Researcher: The target is a winged helix family transcriptional regulator from the Terrabacteria group, possibly a single domain: MPVELTYKEFELLRFMAARPGKVFTRETLLEQVWGYDYFGGARTVDVHIRRIRSKIEREGRTYIRTVRGVGYIFEPLENPDPHLAGGDPAPKGPSH

The starting nanobody, numbered sequentially, is: QVQLQESGGGLVQPGGSLRLSCAASGFTSGYSIEYWVRQAPEKGLEWVSTISDDGSYKYYADSVKGRFTVSRDNAKNTLYLQMNSLKPEDAAQYYCAKLVFYASRTVSFYRGQGTQVTVSS

In silico complex, binder last:
Amino acid sequence: MPVELTYKEFELLRFMAARPGKVFTRETLLEQVWGYDYFGGARTVDVHIRRIRSKIEREGRTYIRTVRGVGYIFEPLENPDPHLAGGDPAPKGPSH
Amino acid sequence: QVQLQESGGGLVQPGGSLRLSCAASGFTSGYSIEYWVRQAPEKGLEWVSTISDDGSYKYYADSVKGRFTVSRDNAKNTLYLQMNSLKPEDAAQYYCAKLVFYASRTVSFYRGQGTQVTVSS
Repeated sequence: MPVELTYKEFELLRFMAARPGKVFTRETLLEQVWGYDYFGGARTVDVHIRRIRSKIEREGRTYIRTVRGVGYIFEPLENPDPHLAGGDPAPKGPSH
Repeated sequence: QVQLQESGGGLVQPGGSLRLSCAASGFTSGYSIEYWVRQAPEKGLEWVSTISDDGSYKYYADSVKGRFTVSRDNAKNTLYLQMNSLKPEDAAQYYCAKLVFYASRTVSFYRGQGTQVTVSS
């Protein structure tokens, strides 16, 4: 089923998806997607990431991973355990 | 609508090689990202490799870096995964997937049914 995104949601997702596996800081994403002269803060990126996730990460699919303290990475997974996808591969540690 | 069909799986000895193919059928008019994921029994889905639409960016999970090579043939609309130096932990069902970005600002997700890779011993 196609998913409709706003202009900036689409541009942000396309930017990251074109460069999968690369970690981007919020500041880099702000500059690359909104431009150097954008006066909003880096939390604009966080809000858009949340909105994108709510629209495309349905039915156990995840595409964007938060790299804590660093930024975001596009890393498509289907039906993952979110805690395993968070980079902690503990073999017997499902959080739910 | 888009359909993806994986092939090339099979049984191989440790240290051996296989080449997986993913033939895409159906029309897409947008920018796309193609990738490989895999699932071993009782495990979650693991990202393996991604290639950009024009082939200029290739990314690999650390667990396969240096052993696997992703490529595509745009004339055949086919994605490949060359797997060398295979290990028992590479045994899994391998899926190709496609993410398409349309000019209407819609995004569509496609995945094939998968092909099984088994590494003996």

Modeller: All structures and binding effects here are computed, not measured, with each outcome reflecting how a predicted interface is rated.

Researcher: What happens with I33E in the binder's CDR1, plus F101Y, R105L and F109G in CDR3?

Modeller: The design ranks far lower than the start and cannot be placed reliably. Originally, binder I33 touches target A17 and A18, while binder F101 nestles among target F10, L13, R14 and A17. Adding charge and a hydroxyl to this largely nonpolar patch may hurt, but no single replacement can be blamed.

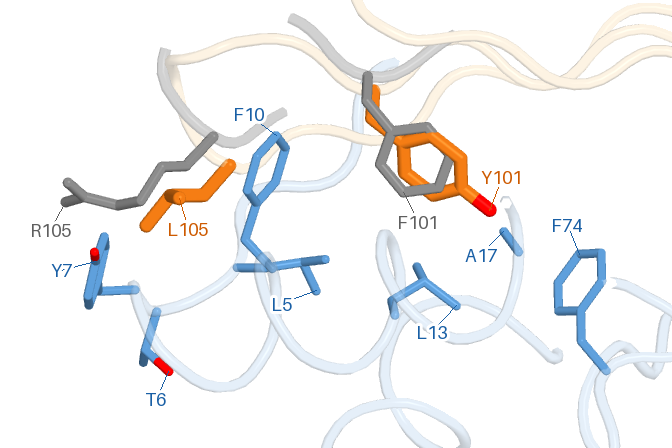
F101Y and R105L overlaid on the earlier pose near target Y7, F10 and L13, with old side chains gray, new ones orange and target residues blue. The close-ups each come from a single predicted structure, whose polar contacts are dashed; the description keeps to bonds found in a majority of the models.

Researcher: And R105D alone?

Modeller: It is predicted to bind more weakly than the start. Aspartate keeps the backbone hydrogen bond to target L5 and contact with F10, but loses target Y7, probably because it lacks arginine's reach.

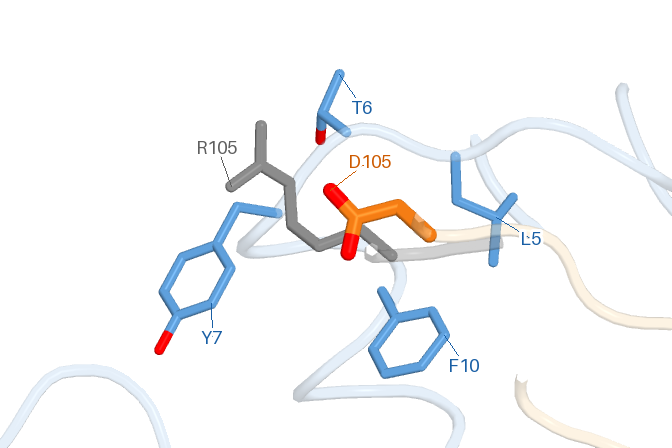
R105D beside target L5, Y7 and F10.

Researcher: What about R105G?

Modeller: This also underperforms the start in silico. The backbone bond survives, but packing against target Y7 and F10 disappears, even as binder T106 picks up target P2. Arginine's side chain apparently contributes beyond the backbone pairing.

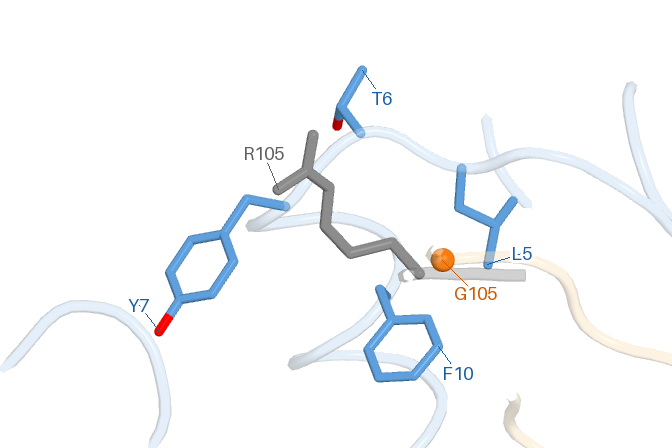
R105G beside target L5, Y7 and F10.

Researcher: How do Y31F in CDR1 and K58T in CDR2 fare?

Modeller: The pair ranks higher and becomes the working design. Either ring at binder position 31 rests against target R14 and A18, while neither residue at 58 makes lasting contact. Dropping the hydroxyl may suit that helix surface, though the unchanged contacts don't establish which replacement helps.

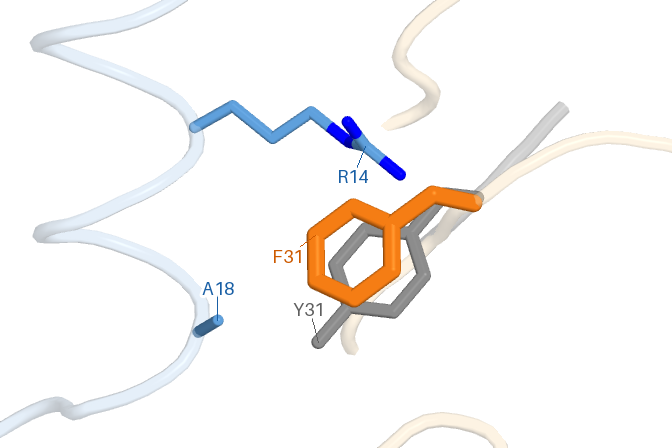
Y31F with target R14 and A18.

Researcher: What does I33V do on top of that?

Modeller: It is predicted to bind more tightly and is carried forward. Valine keeps target A17 and adds F74. Binder S52 and Y57 gain target P20, and binder Y59 gains target I73, although binder F109 leaves target I56 and Y63. The smaller side chain may let CDR2 settle closer.

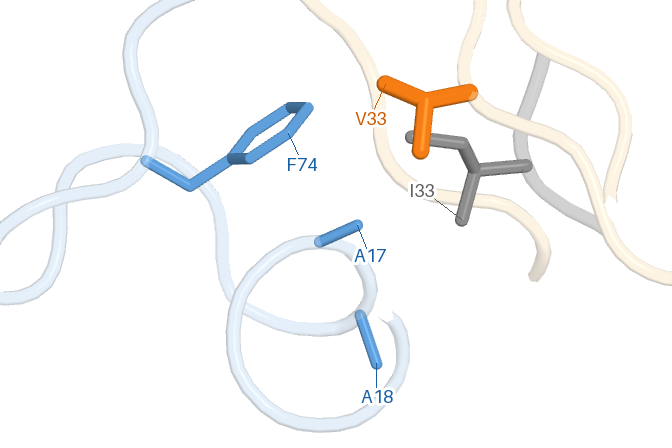
I33V with target A17, A18 and F74.

Researcher: Suppose F31L, Y57S, R105G and T106K come together.

Modeller: That ranks far below the working design, with no dependable pose. It removes the rings lying against target R14, A17 and A18 and against target R19 and P20, and puts a charge where threonine meets target P2 and V3. R105G is already unfavorable alone in the starting design, but its share here is unknown.

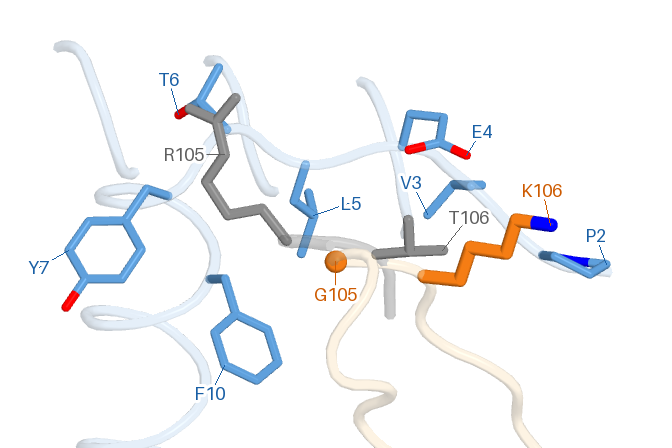
R105G and T106K along target P2 to Y7, with F10.

Researcher: How about enlarging a CDR3 ring with F101W?

Modeller: It ranks about the same, so phenylalanine stays. Both residues contact target F10, L13, R14 and A17. This helix face seems to have room for the larger ring without rewarding it.

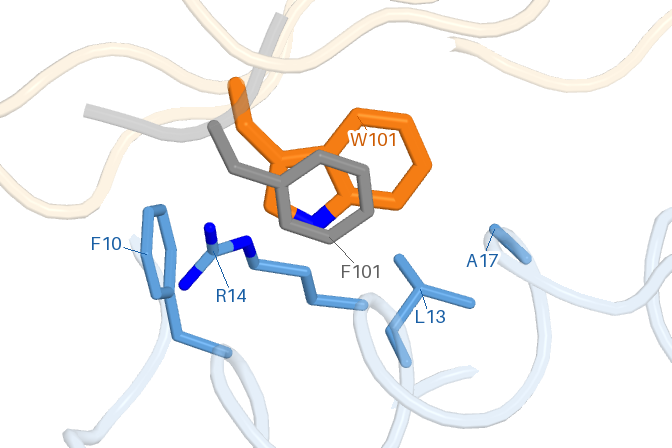
F101W against target F10, L13, R14 and A17.

Researcher: And Y57Q in CDR2 with V107I in CDR3?

Modeller: The combination is computed to be unfavorable relative to the working design. Glutamine gives up tyrosine's contacts with target R19 and P20. Isoleucine retains the backbone bond to target V3 and packing with L5 and F10, and also reaches target I56. The binder shifts, gaining some contacts while its F31 loses target A17 and its V33 loses target F74. Either the missing ring or the added bulk could be responsible.

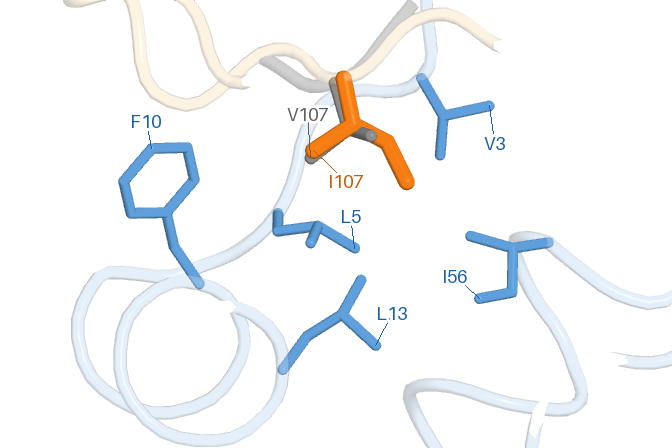
V107I among target V3, L5, F10 and I56.

Researcher: What comes of F109Y in CDR3?

Modeller: Predicted binding is essentially unchanged, and the working design stands. Tyrosine still lies against target R61 and E78 and adds a hydrogen bond to the latter, while binder V33 loses target A17. The new bond may do little more than replace one to water.

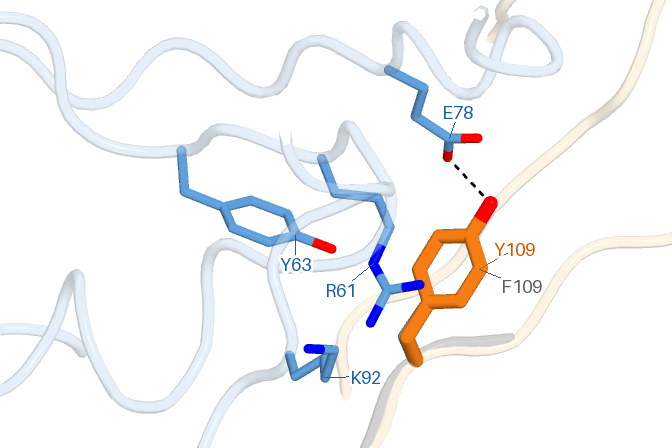
F109Y near target R61, Y63 and E78.

Researcher: What about F31K, T50I, L99R and F101M, spanning all three CDRs?

Modeller: This design greatly underperforms the working design in silico, and its placement is uncertain. Binder L99 ordinarily sits against target Y63 and F74, an awkward place for arginine's charge, and lysine at 31 could be repelled by target R14. Both are plausible causes, but neither is isolated.

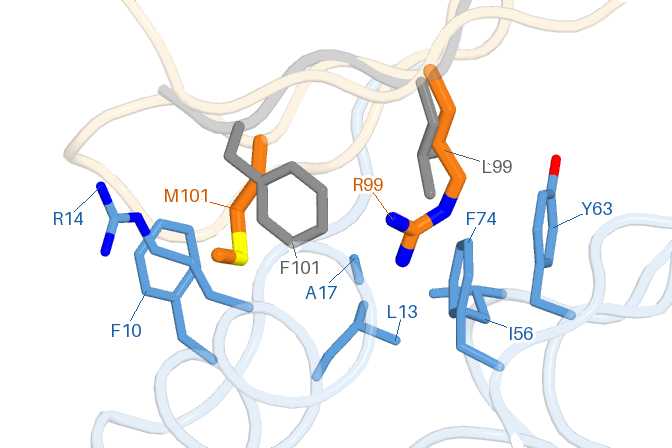
F101M and L99R overlaid on the earlier pose near target F10, L13, Y63 and F74.

Researcher: How does Y35N in CDR1 compare?

Modeller: It is predicted to bind much more weakly than the working design. Asparagine still touches target P76, but binder Y57 loses target R19 and P20, and binder Y59 loses target I73, while binder F109 regains target I56 and Y63. Tyrosine's bulk may support the orientation that keeps CDR2 engaged.

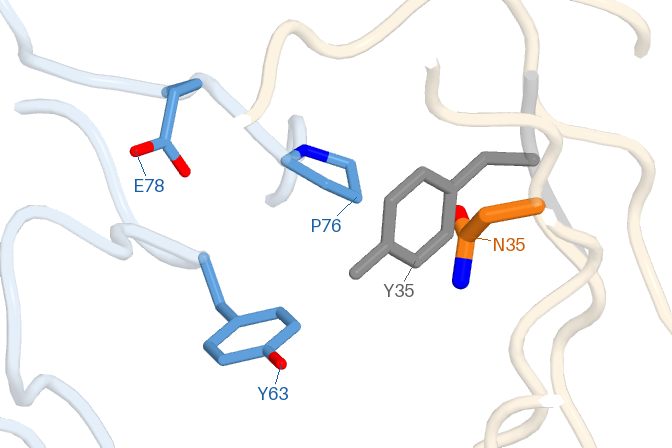
Y35N near target Y63, P76 and E78.

Researcher: And T50D in CDR2?

Modeller: That is computed to be strongly unfavorable and is not kept. Threonine contacts target P20 and P76, whereas aspartate retains only P20. Prolines offer a carboxylate no hydrogen bond donor, so the cost of shedding its water probably goes unpaid.

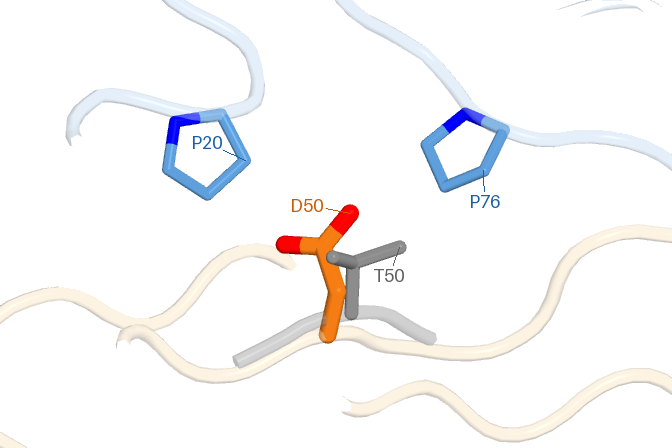
T50D with target P20 and P76.

Researcher: What if F31Y restores the original tyrosine?

Modeller: It ranks far lower than the working design. The ring keeps target R14 and A18 but loses A17. Binder V33 and Y59 lose target F74 and I73, respectively, though CDR3 gains target L13 and Y63. The hydroxyl appears to disturb how the binder sits. This isolates a preference for phenylalanine in the present background and suggests it contributes to the earlier paired gain.

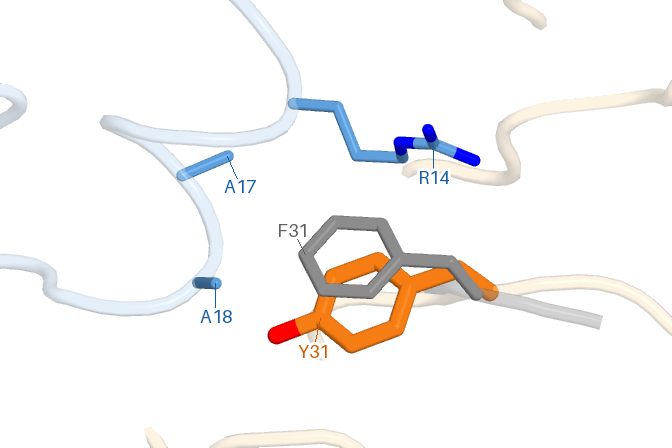
F31Y with target R14, A17 and A18.

Researcher: What about G30N in CDR1 with S104D, S108A and F109E in CDR3?

Modeller: This outperforms the working design in silico and takes its place. Binder E109 trades phenylalanine's packing for a salt bridge with target R61, despite the nearby negative charge of target E78. Binder A108 rests on target P2, which serine only grazes. Binder D104 just brushes target E4, and binder N30 has no persistent contact. Meanwhile, binder R105 gains a salt bridge to target E4 and another hydrogen bond to the target L5 backbone. Better charge pairing is a likely explanation, but the credit belongs to the set.

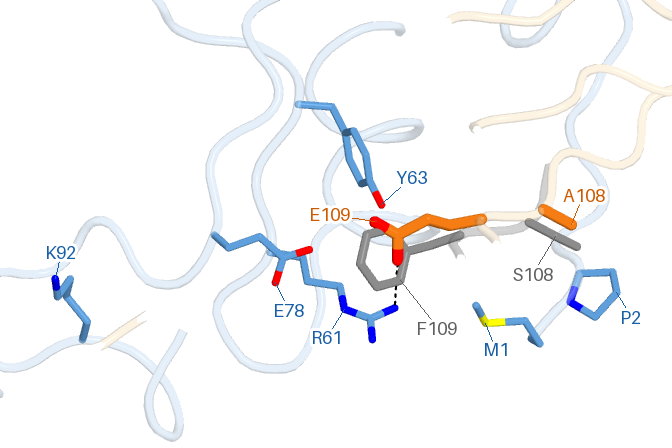
F109E and S108A near target P2, R61 and E78.

Researcher: How do Y57L and L99P fare together?

Modeller: They rank far below the new working design, and no trustworthy pose emerges. Leucine removes the ring that covers target R19 and P20. Proline replaces the side chain meeting target Y63 and F74, and its constrained backbone could distort CDR3. The two effects cannot be separated.

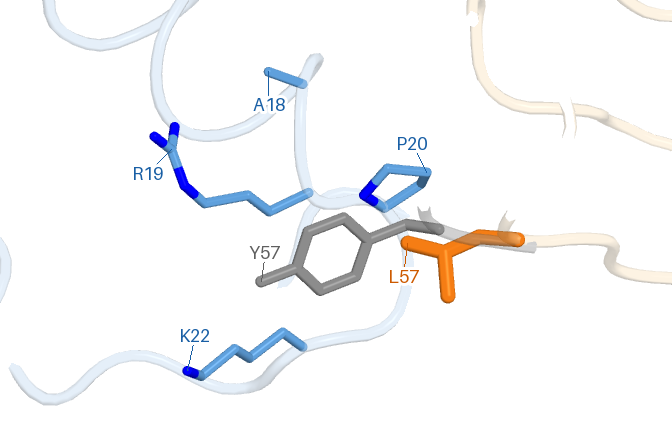
Y57L near target R19 and P20.

Researcher: And V33M, Y35L, T50Y and R105V?

Modeller: Predicted binding is far weaker than for the working design. In a shifted pose, binder M33 swaps target A17 for P20, and binder L35 loses target P76, which binder Y50 now touches. Valine at 105 keeps the backbone pairing with target L5 and contact with F10, but forfeits the E4 salt bridge, Y7 contact and extra hydrogen bond. Those losses, or crowding from the larger residues, may explain the drop.

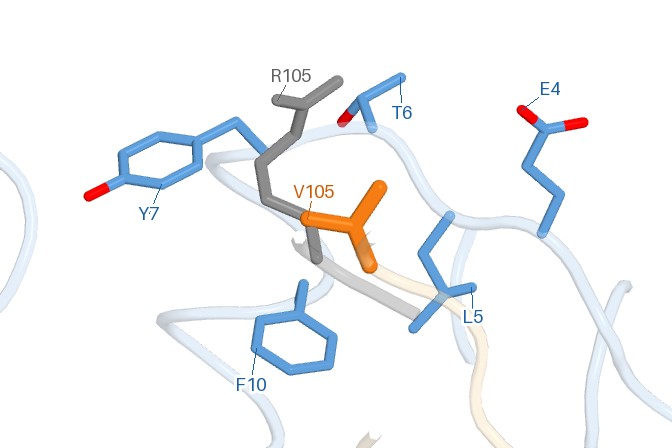
R105V beside target E4, L5, Y7 and F10.

Researcher: Which design is best overall?

Modeller: The one carrying G30N, Y31F, I33V, K58T, S104D, S108A and F109E, which ranks far above the start and has a confidently predicted interface: QVQLQESGGGLVQPGGSLRLSCAASGFTSNFSVEYWVRQAPEKGLEWVSTISDDGSYTYYADSVKGRFTVSRDNAKNTLYLQMNSLKPEDAAQYYCAKLVFYADRTVAEYRGQGTQVTVSS

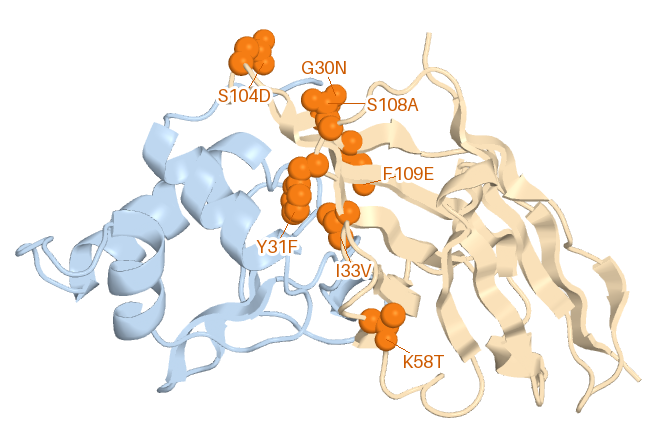
The whole final complex, with the target pale blue, the binder pale orange and side chains that differ from the start as orange spheres.

Researcher: What does this target want from a binder?

Modeller: The predictions favor nonpolar side chains against the target helix spanning F10 to A18: phenylalanine at binder position 31, a compact valine at 33, and phenylalanine or tryptophan at 101. Around target P20 and P76, they favor binder Y35 and an uncharged T50. Binder W47, Y57 and Y59 add ring contacts there, and binder L99 meets target Y63 and F74, though none of these four is tested alone.

In CDR3, the modelled backbones of R105 and V107 pair with target L5 and V3, and arginine is preferred at 105. Binder R105, E109 and framework R111 form salt bridges with target E4, R61 and E78, respectively, with E109 supported only as part of a set.

The predictions disfavor a hydroxyl on the ring at binder position 31, asparagine at 35, aspartate at 50 and short side chains at 105. Combinations that put charge at 31, 33 or 99, or proline at 99, also rank far lower, although individual blame remains uncertain.